Side-chain swaps in a nanobody against ThiS

The target was the bacterial thiamine biosynthesis protein ThiS: MEIRINGREERRKACSIAELVAGRGLTAGSLIVEHNGRIIKQDDWGEVMLGQGDVLEMLNFVGGG

The starting nanobody, numbered straight along its chain, was: QVQLVETGGGLVQAGGSLRLSCAASGRTSSIYVMAWFRQAPGTEREFVALIKDSGITYYADSVKGRFVISRDNDKNMAYLQMNSLKSEDTAIYYCGALEKRVLGGGGFEFTGGYWGQGTQVTVSS

Predicted structure:
């Protein structure tokens, strides 16, 4: 499937927001994820599956590495 | 590059109100998001609210309907109006900011991740 993260398209297999975050090595404490115009809180990342054409902004407040 | 200073913290009774301010200085024209986080002893820092340069806002469920974030782009200020305060709102409140850097090809990156020193809010029962 193709999704757009921070304005760049990526091809990847279906996954949850939690799997995407873990696979990119990001830490949760200062990361805000916006999925299709909605902020998805950390507790819900595992419940939200990414689909074709999804748009994400990953707002990483550096300080939690 | 960007410095953030929080003010407005203090001691307040449950049910009361406080207004926090965050003053940004330095290279402020590229700030995309200003946000408030909080951290109580023994917990991880948690998201409270954010506001984009467009004026779009988001709130944590625990504060929705009680807190209002706002932003004055001309003064490079963000504000958090906290109403109906509860003892569980007791924490150090941190202002954060992210810059947006547009890349070639239509992509962008968020840079900075600037933080203030924090301001203590204590809600007594």

Every structure and binding effect described here came from prediction rather than measurement.

The first design swapped L to E at position 103 and F to Y at position 108, both in CDR3. L103 had only grazed the target's R8, while F108 lay against target N6, G7 and E57, its backbone hydrogen-bonded to that of N6. Predicted binding was about level with the starting nanobody, which remained the parent sequence. E103 formed a salt bridge with R8 and Y108 added a hydrogen bond to E57, but polar contacts may only repay the cost of shedding water.

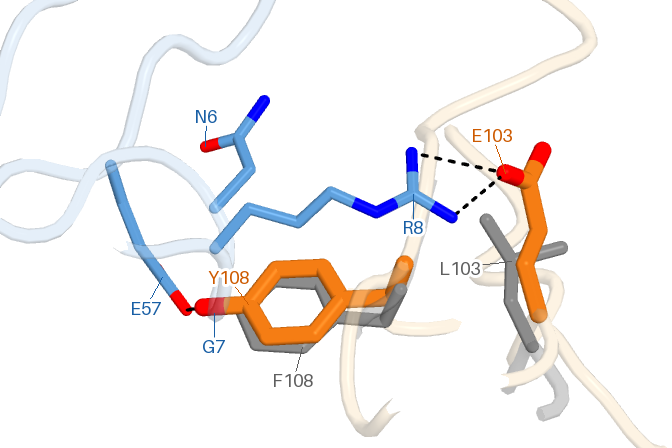
L103E and F108Y beside target N6, G7, R8 and E57, with old side chains gray, new ones orange and target residues blue. The close-ups each come from a single predicted structure, whose polar contacts are dashed; the text goes by what most predictions agree on, which may be fewer bonds.

Next came Y to D at position 32 in CDR1, where the tyrosine had hydrogen-bonded to target E57 and rested on E57 and L59. For binding, the computed result was parity with the parent sequence. D32 made no lasting target contact, which suggested that the tyrosine was dispensable here.

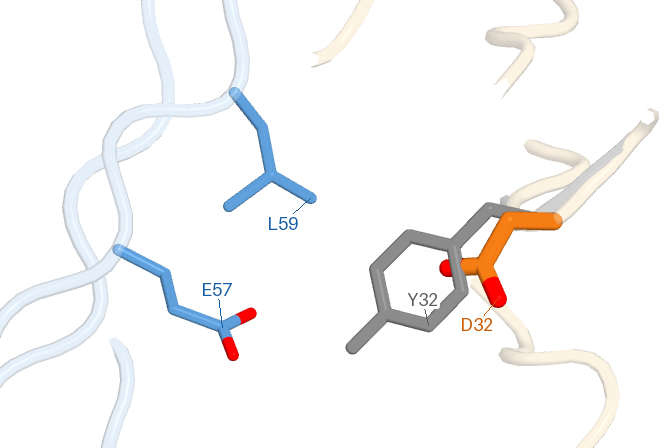
Y32D with target E57 and L59.

Y to F at position 58 in CDR2 was paired with L to G at position 103. Y58 had leaned on target R38 and I39, and L103 had brushed R8. The pair did essentially nothing to predicted binding. F58 also reached target E34 and G37, while G103 stayed at the fringe of R8. Neither the tyrosine hydroxyl nor the leucine side chain seemed essential.

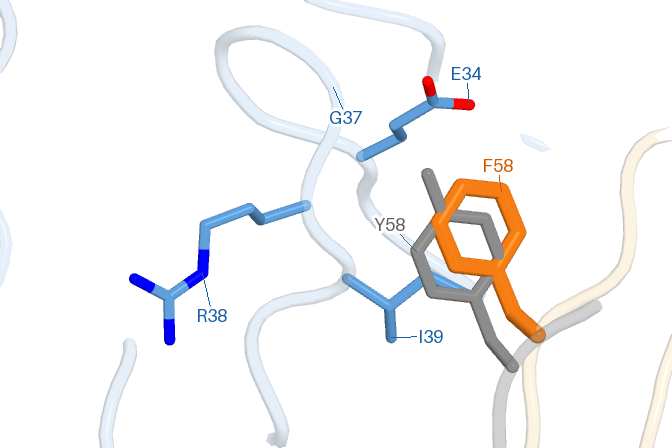
Y58F with target E34, G37, R38 and I39.

Another design combined L to F at position 103, near target R8, with F to M at position 108, whose ring had covered target N6, G7 and E57. These swaps were expected to leave the complex about as stable as before. F103 hardly reached R8. M108 lost G7 and E57 but kept the packing and backbone hydrogen bond with N6, perhaps the more important part.

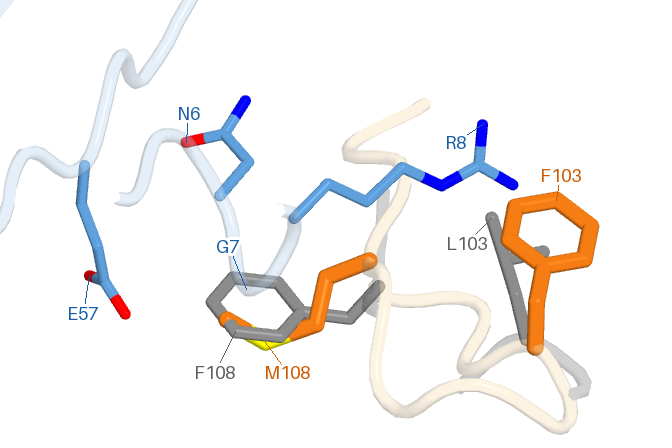
L103F and F108M with target N6, G7, R8 and E57.

Y to W at position 58 came with L to Q at position 98 in CDR3. Y58 had touched target R38 and I39, and L98 had nestled against target L59, N60 and F61. Incorporating both was predicted to reduce affinity, so they were dropped. The model gave no reliable arrangement of the complex. A polar amide may have suited that greasy patch poorly, or tryptophan may have been too bulky.

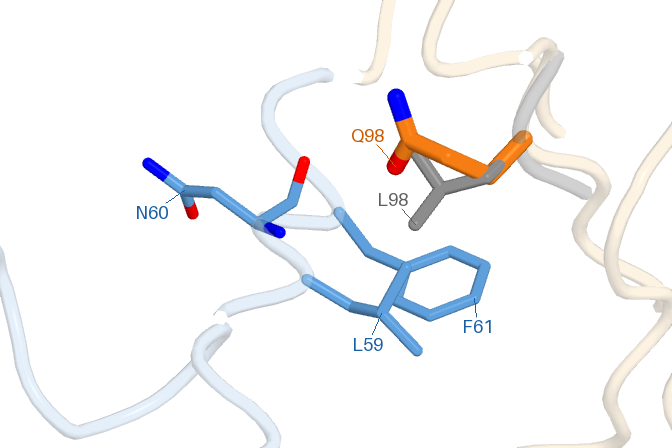
L98Q with target L59, N60 and F61.

G to S at position 107 altered a CDR3 glycine that had skimmed target N6, G7 and R8. The modelled binder was likely on par with the parent sequence. S107 settled against R8, and the nanobody's L50 replaced its F37 as a contact for target I32, apparently an even trade.

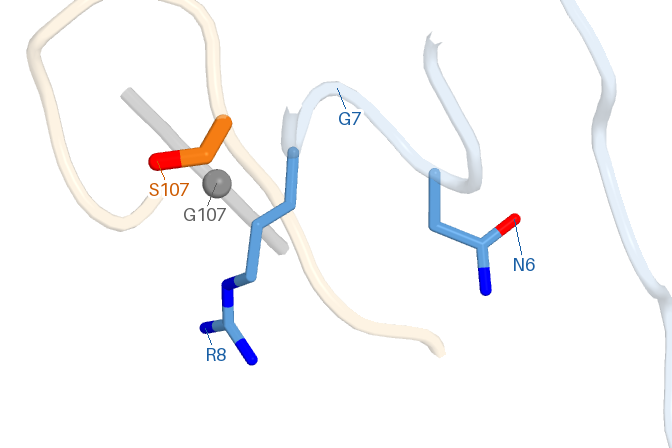
G107S with target N6, G7 and R8.

F to H at position 108 changed the ring lying over target N6, G7 and E57. Computed binding came out about the same. H108 kept the backbone pairing with N6 and made further hydrogen bonds to N6 and E57, but the nanobody's Y32 and K52 let go of E57. The new bonds may simply have replaced old ones.

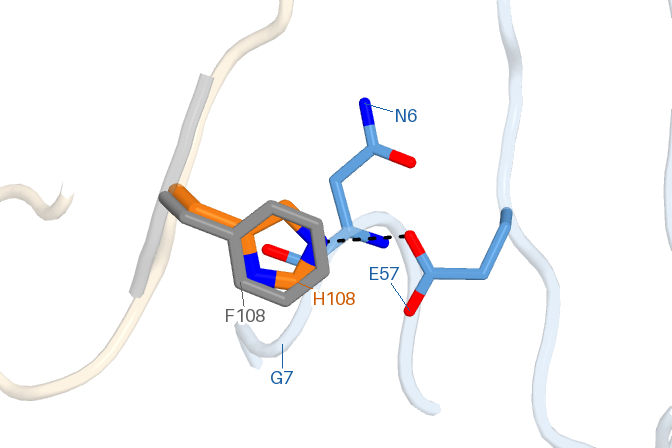
F108H with target N6, G7 and E57.

K to N at position 52 in CDR2 was tried with A to L at position 97 in CDR3. K52 had formed salt bridges with target E34 and E57, while A97 had scarcely met target F61. Their predicted effect was to reduce binding, and neither was kept. No dependable structure emerged. Removing a positive charge from between acidic residues was a plausible cause, though crowding by L97 could not be excluded.

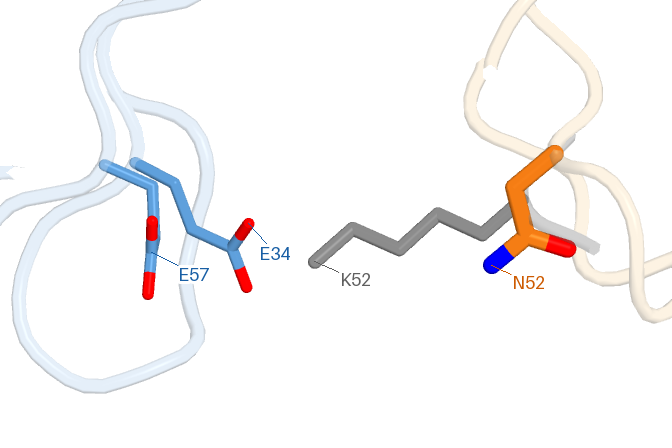
K52N with target E34 and E57.

G to Y at position 107 put a large ring where glycine had lightly touched target N6, G7 and R8. It was expected to leave the strength of the complex unchanged. Y107 lay on G7 and R8, and target I32 again traded the nanobody's F37 for L50. This spot seemed to have room for bulk without rewarding it.

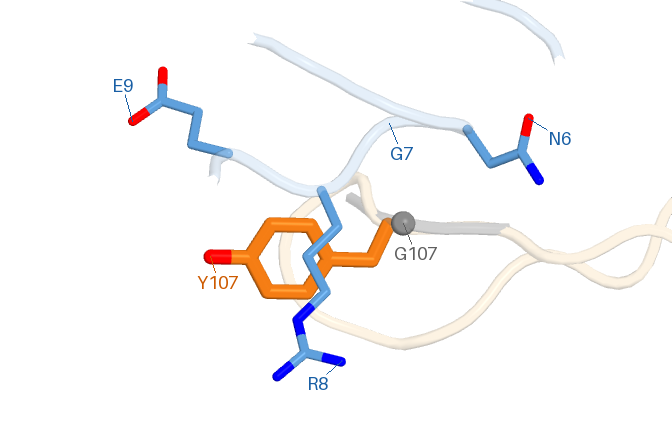
G107Y with target N6, G7, R8 and E9.

Y to H at position 58 replaced the ring resting on target R38 and I39. Incorporating it was predicted to boost affinity, and this design became the parent sequence. H58 kept I39 and both packed against and hydrogen-bonded to target E34, while the backbone of the nanobody's G106 bonded to target R8. Phenylalanine had also reached E34 without a gain, so the likely advantage was histidine's ability to donate a hydrogen bond to the carboxylate.

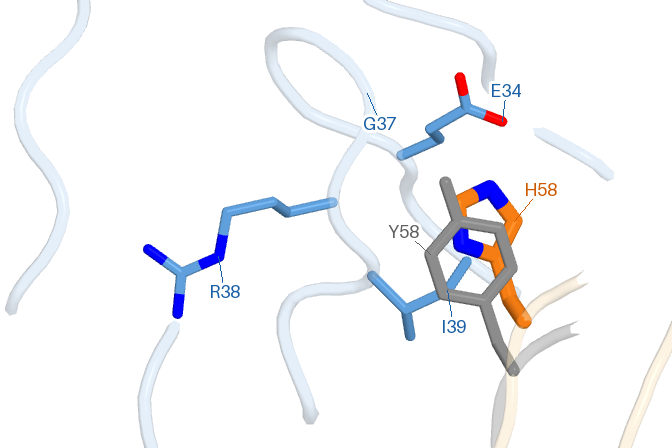
Y58H with target E34, G37, R38 and I39.

L to F at position 103 was then tested alone, the leucine still barely meeting target R8. The binder was predicted to be about as tight as its parent sequence. F103 remained peripheral. The bond from the nanobody's G106 to R8 disappeared, suggesting that it had contributed little to the preceding gain.

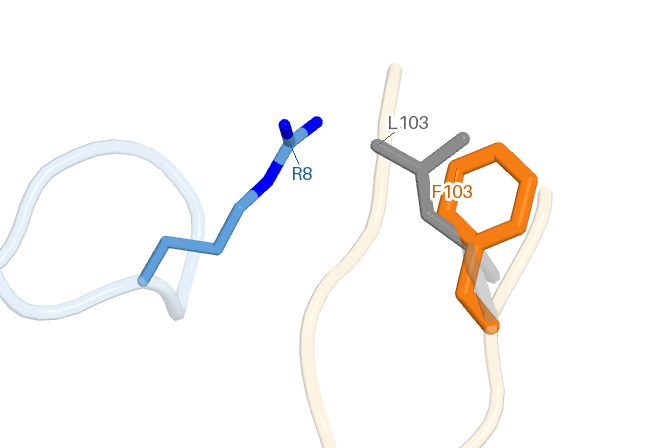
L103F with target R8.

L to A at position 98 and F to V at position 110 shortened two CDR3 side chains. L98 had contacted target L59, N60 and F61, and F110 had spanned target N6, E57, M58 and L59. The computed result was parity in binding. A98 retained F61, while V110 held L59 and paired its backbone with that of N60. That new hydrogen bond may have offset the lost packing.

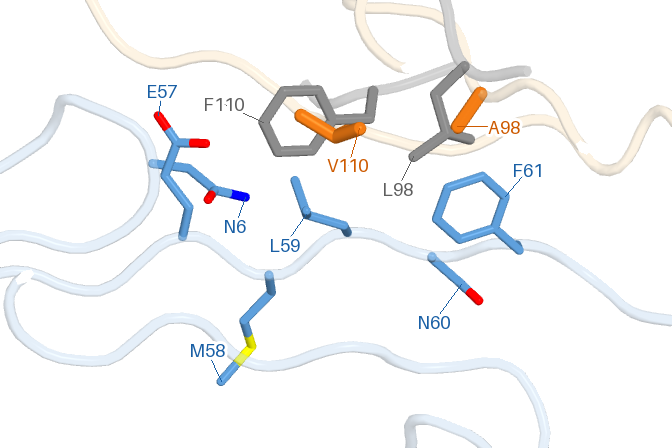
L98A and F110V with target N6, E57, M58, L59, N60 and F61.

F to Y at position 108 returned alongside G to S at position 113 in CDR3. F108 had sat on target N6, G7 and E57, and G113 had hovered near target F61 through G64. Together they improved predicted binding, and both entered the parent sequence. Y108 added a hydrogen bond to E57. S113 packed on F61 and hydrogen-bonded to the backbone of target V62, as did the nanobody's framework W115. A better grip on the target's tail was a plausible reason, since Y108 had brought no gain in an earlier pairing, but neither swap was tested alone.

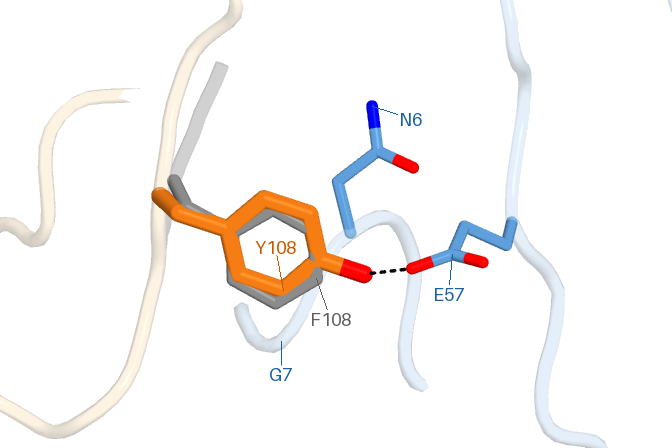
F108Y with target N6, G7 and E57.

K to L at position 52 replaced the lysine that bridged target E34 and E57. This was expected to weaken the complex greatly, so the lysine stayed. L52 only grazed E34 and L59, and the nanobody's Y32 lost its hold on E57. A hydrocarbon side chain presumably left the acidic patch without a countercharge.

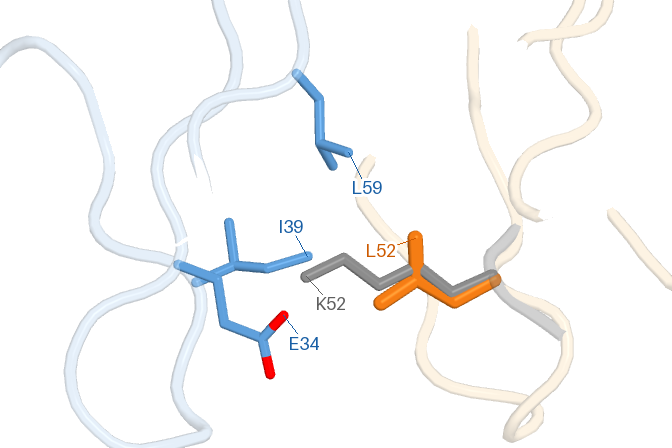
K52L with target E34, I39 and L59, the old binder overlaid on the new pose.

Y to G at position 32 was combined with Y to Q at position 108. Both tyrosines had packed on and hydrogen-bonded to target E57, and Y108 had also covered target N6 and G7. Incorporating the pair was predicted to lower affinity, and it was set aside. G32 had no steady contact, while Q108 kept the hydrogen bonds but packed only on N6. Each position had tolerated losing its ring before, so removing both rings from E57 may have been the problem.

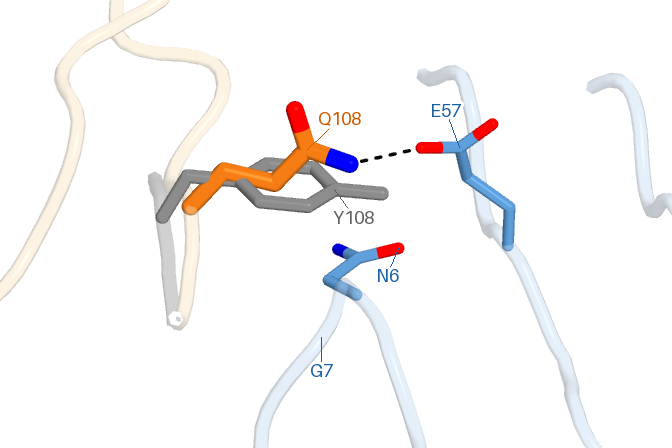
Y108Q with target N6, G7 and E57.

F to L at position 110 changed a residue that by now rested only on target L59. The modelled binder was likely tighter, and it became the parent sequence. L110 also rested on L59, so the contacts did not explain the gain. A smaller, more flexible hydrophobic side chain may just have fitted more comfortably.

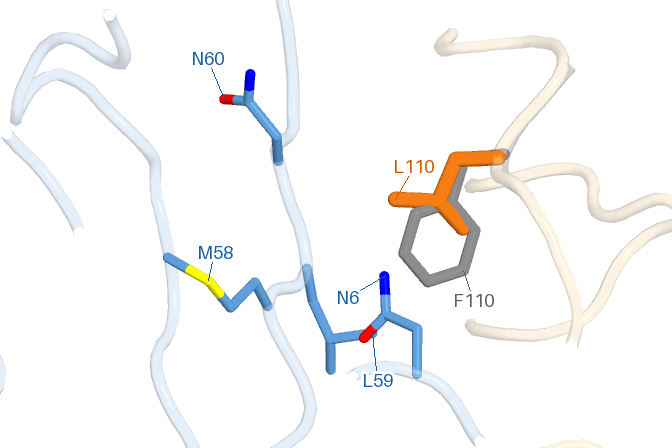
F110L with target N6, M58, L59 and N60.

G to P at position 96 and S to P at position 113 altered both ends of CDR3. G96 had barely reached target F61, and S113 had packed on target V62 and hydrogen-bonded to its backbone. The computed result was a large loss of binding, and the parent sequence stood. Both prolines touched F61, and P113 also met target G63 and G64, but the hydrogen bonds to V62 from position 113 and the nanobody's W115 vanished. Proline cannot donate a hydrogen bond and restricts the backbone, so either swap could have upset the fit.

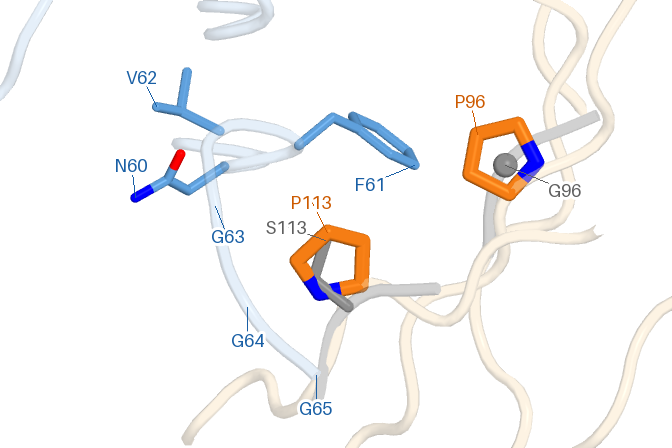
G96P and S113P with target N60, F61, V62, G63, G64 and G65.

L to F at position 98 enlarged the side chain tucked against target L59, N60 and F61. Its predicted effect was to reduce binding sharply, and it was discarded. F98 kept L59 and F61 but lost N60, and the nanobody's Y108 and W115 lost hydrogen bonds to the backbone of target N6 and G63, respectively. Since alanine had been tolerated in a paired swap, the ring was probably too large and displaced its neighbors.

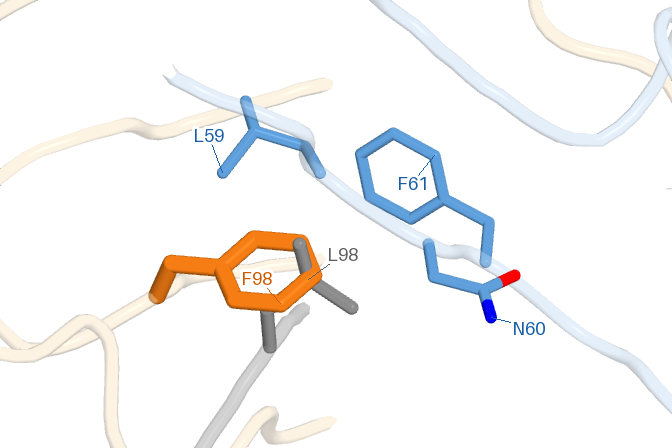
L98F with target L59, N60 and F61.

K to E at position 52 reversed the charge that had paired with target E34 and E57. It was expected to weaken the complex and was not kept. E52 sat close to the like-charged E34, and the nanobody's Y32 stopped packing on E57. Repulsion may have contributed, but the loss common to asparagine, leucine and glutamate here was the positive charge.

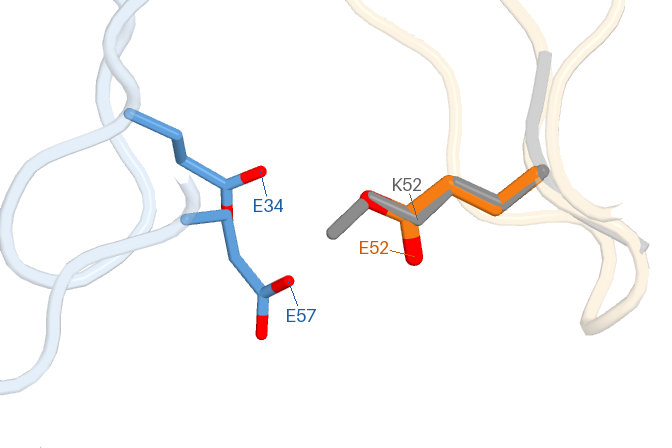
K52E with target E34 and E57.

The best design overall carried Y to H at position 58, F to Y at position 108, F to L at position 110 and G to S at position 113. It was predicted to bind far better than the starting nanobody, with a confidently modelled interface.

Its sequence was: QVQLVETGGGLVQAGGSLRLSCAASGRTSSIYVMAWFRQAPGTEREFVALIKDSGITHYADSVKGRFVISRDNDKNMAYLQMNSLKSEDTAIYYCGALEKRVLGGGGYELTGSYWGQGTQVTVSS

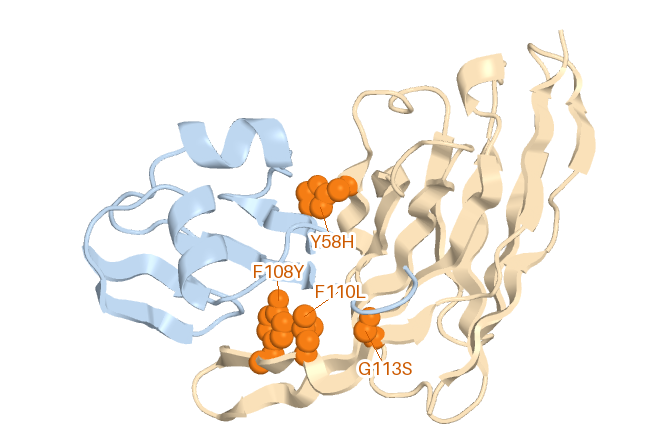
The final complex, with the target pale blue, the nanobody pale orange and the changed side chains as orange spheres.

The predictions favored a binder that met the target's acidic E34 and E57 with a positive charge and hydrogen-bond donors: lysine at position 52, histidine at 58, and a ring at 32 or 108, with tyrosine at both in the best design. The backbone at position 108 paired with target N6. Against the hydrophobic target residues L59 and F61, moderate aliphatic side chains did well, with leucine at both 98 and 110. The nanobody's V33, A35, F37 and F47, never varied, completed the packing across target I32, L59 and F61, while its small polar S113 and its W115 held the backbone of the target's tail.

Positions 103 and 107, near target R8, accepted very different side chains with no predicted benefit. The changes the predictions argued against were removing the positive charge at 52, putting a bulky ring at 98, stripping the rings from 32 and 108 together, and placing prolines at both 96 and 113.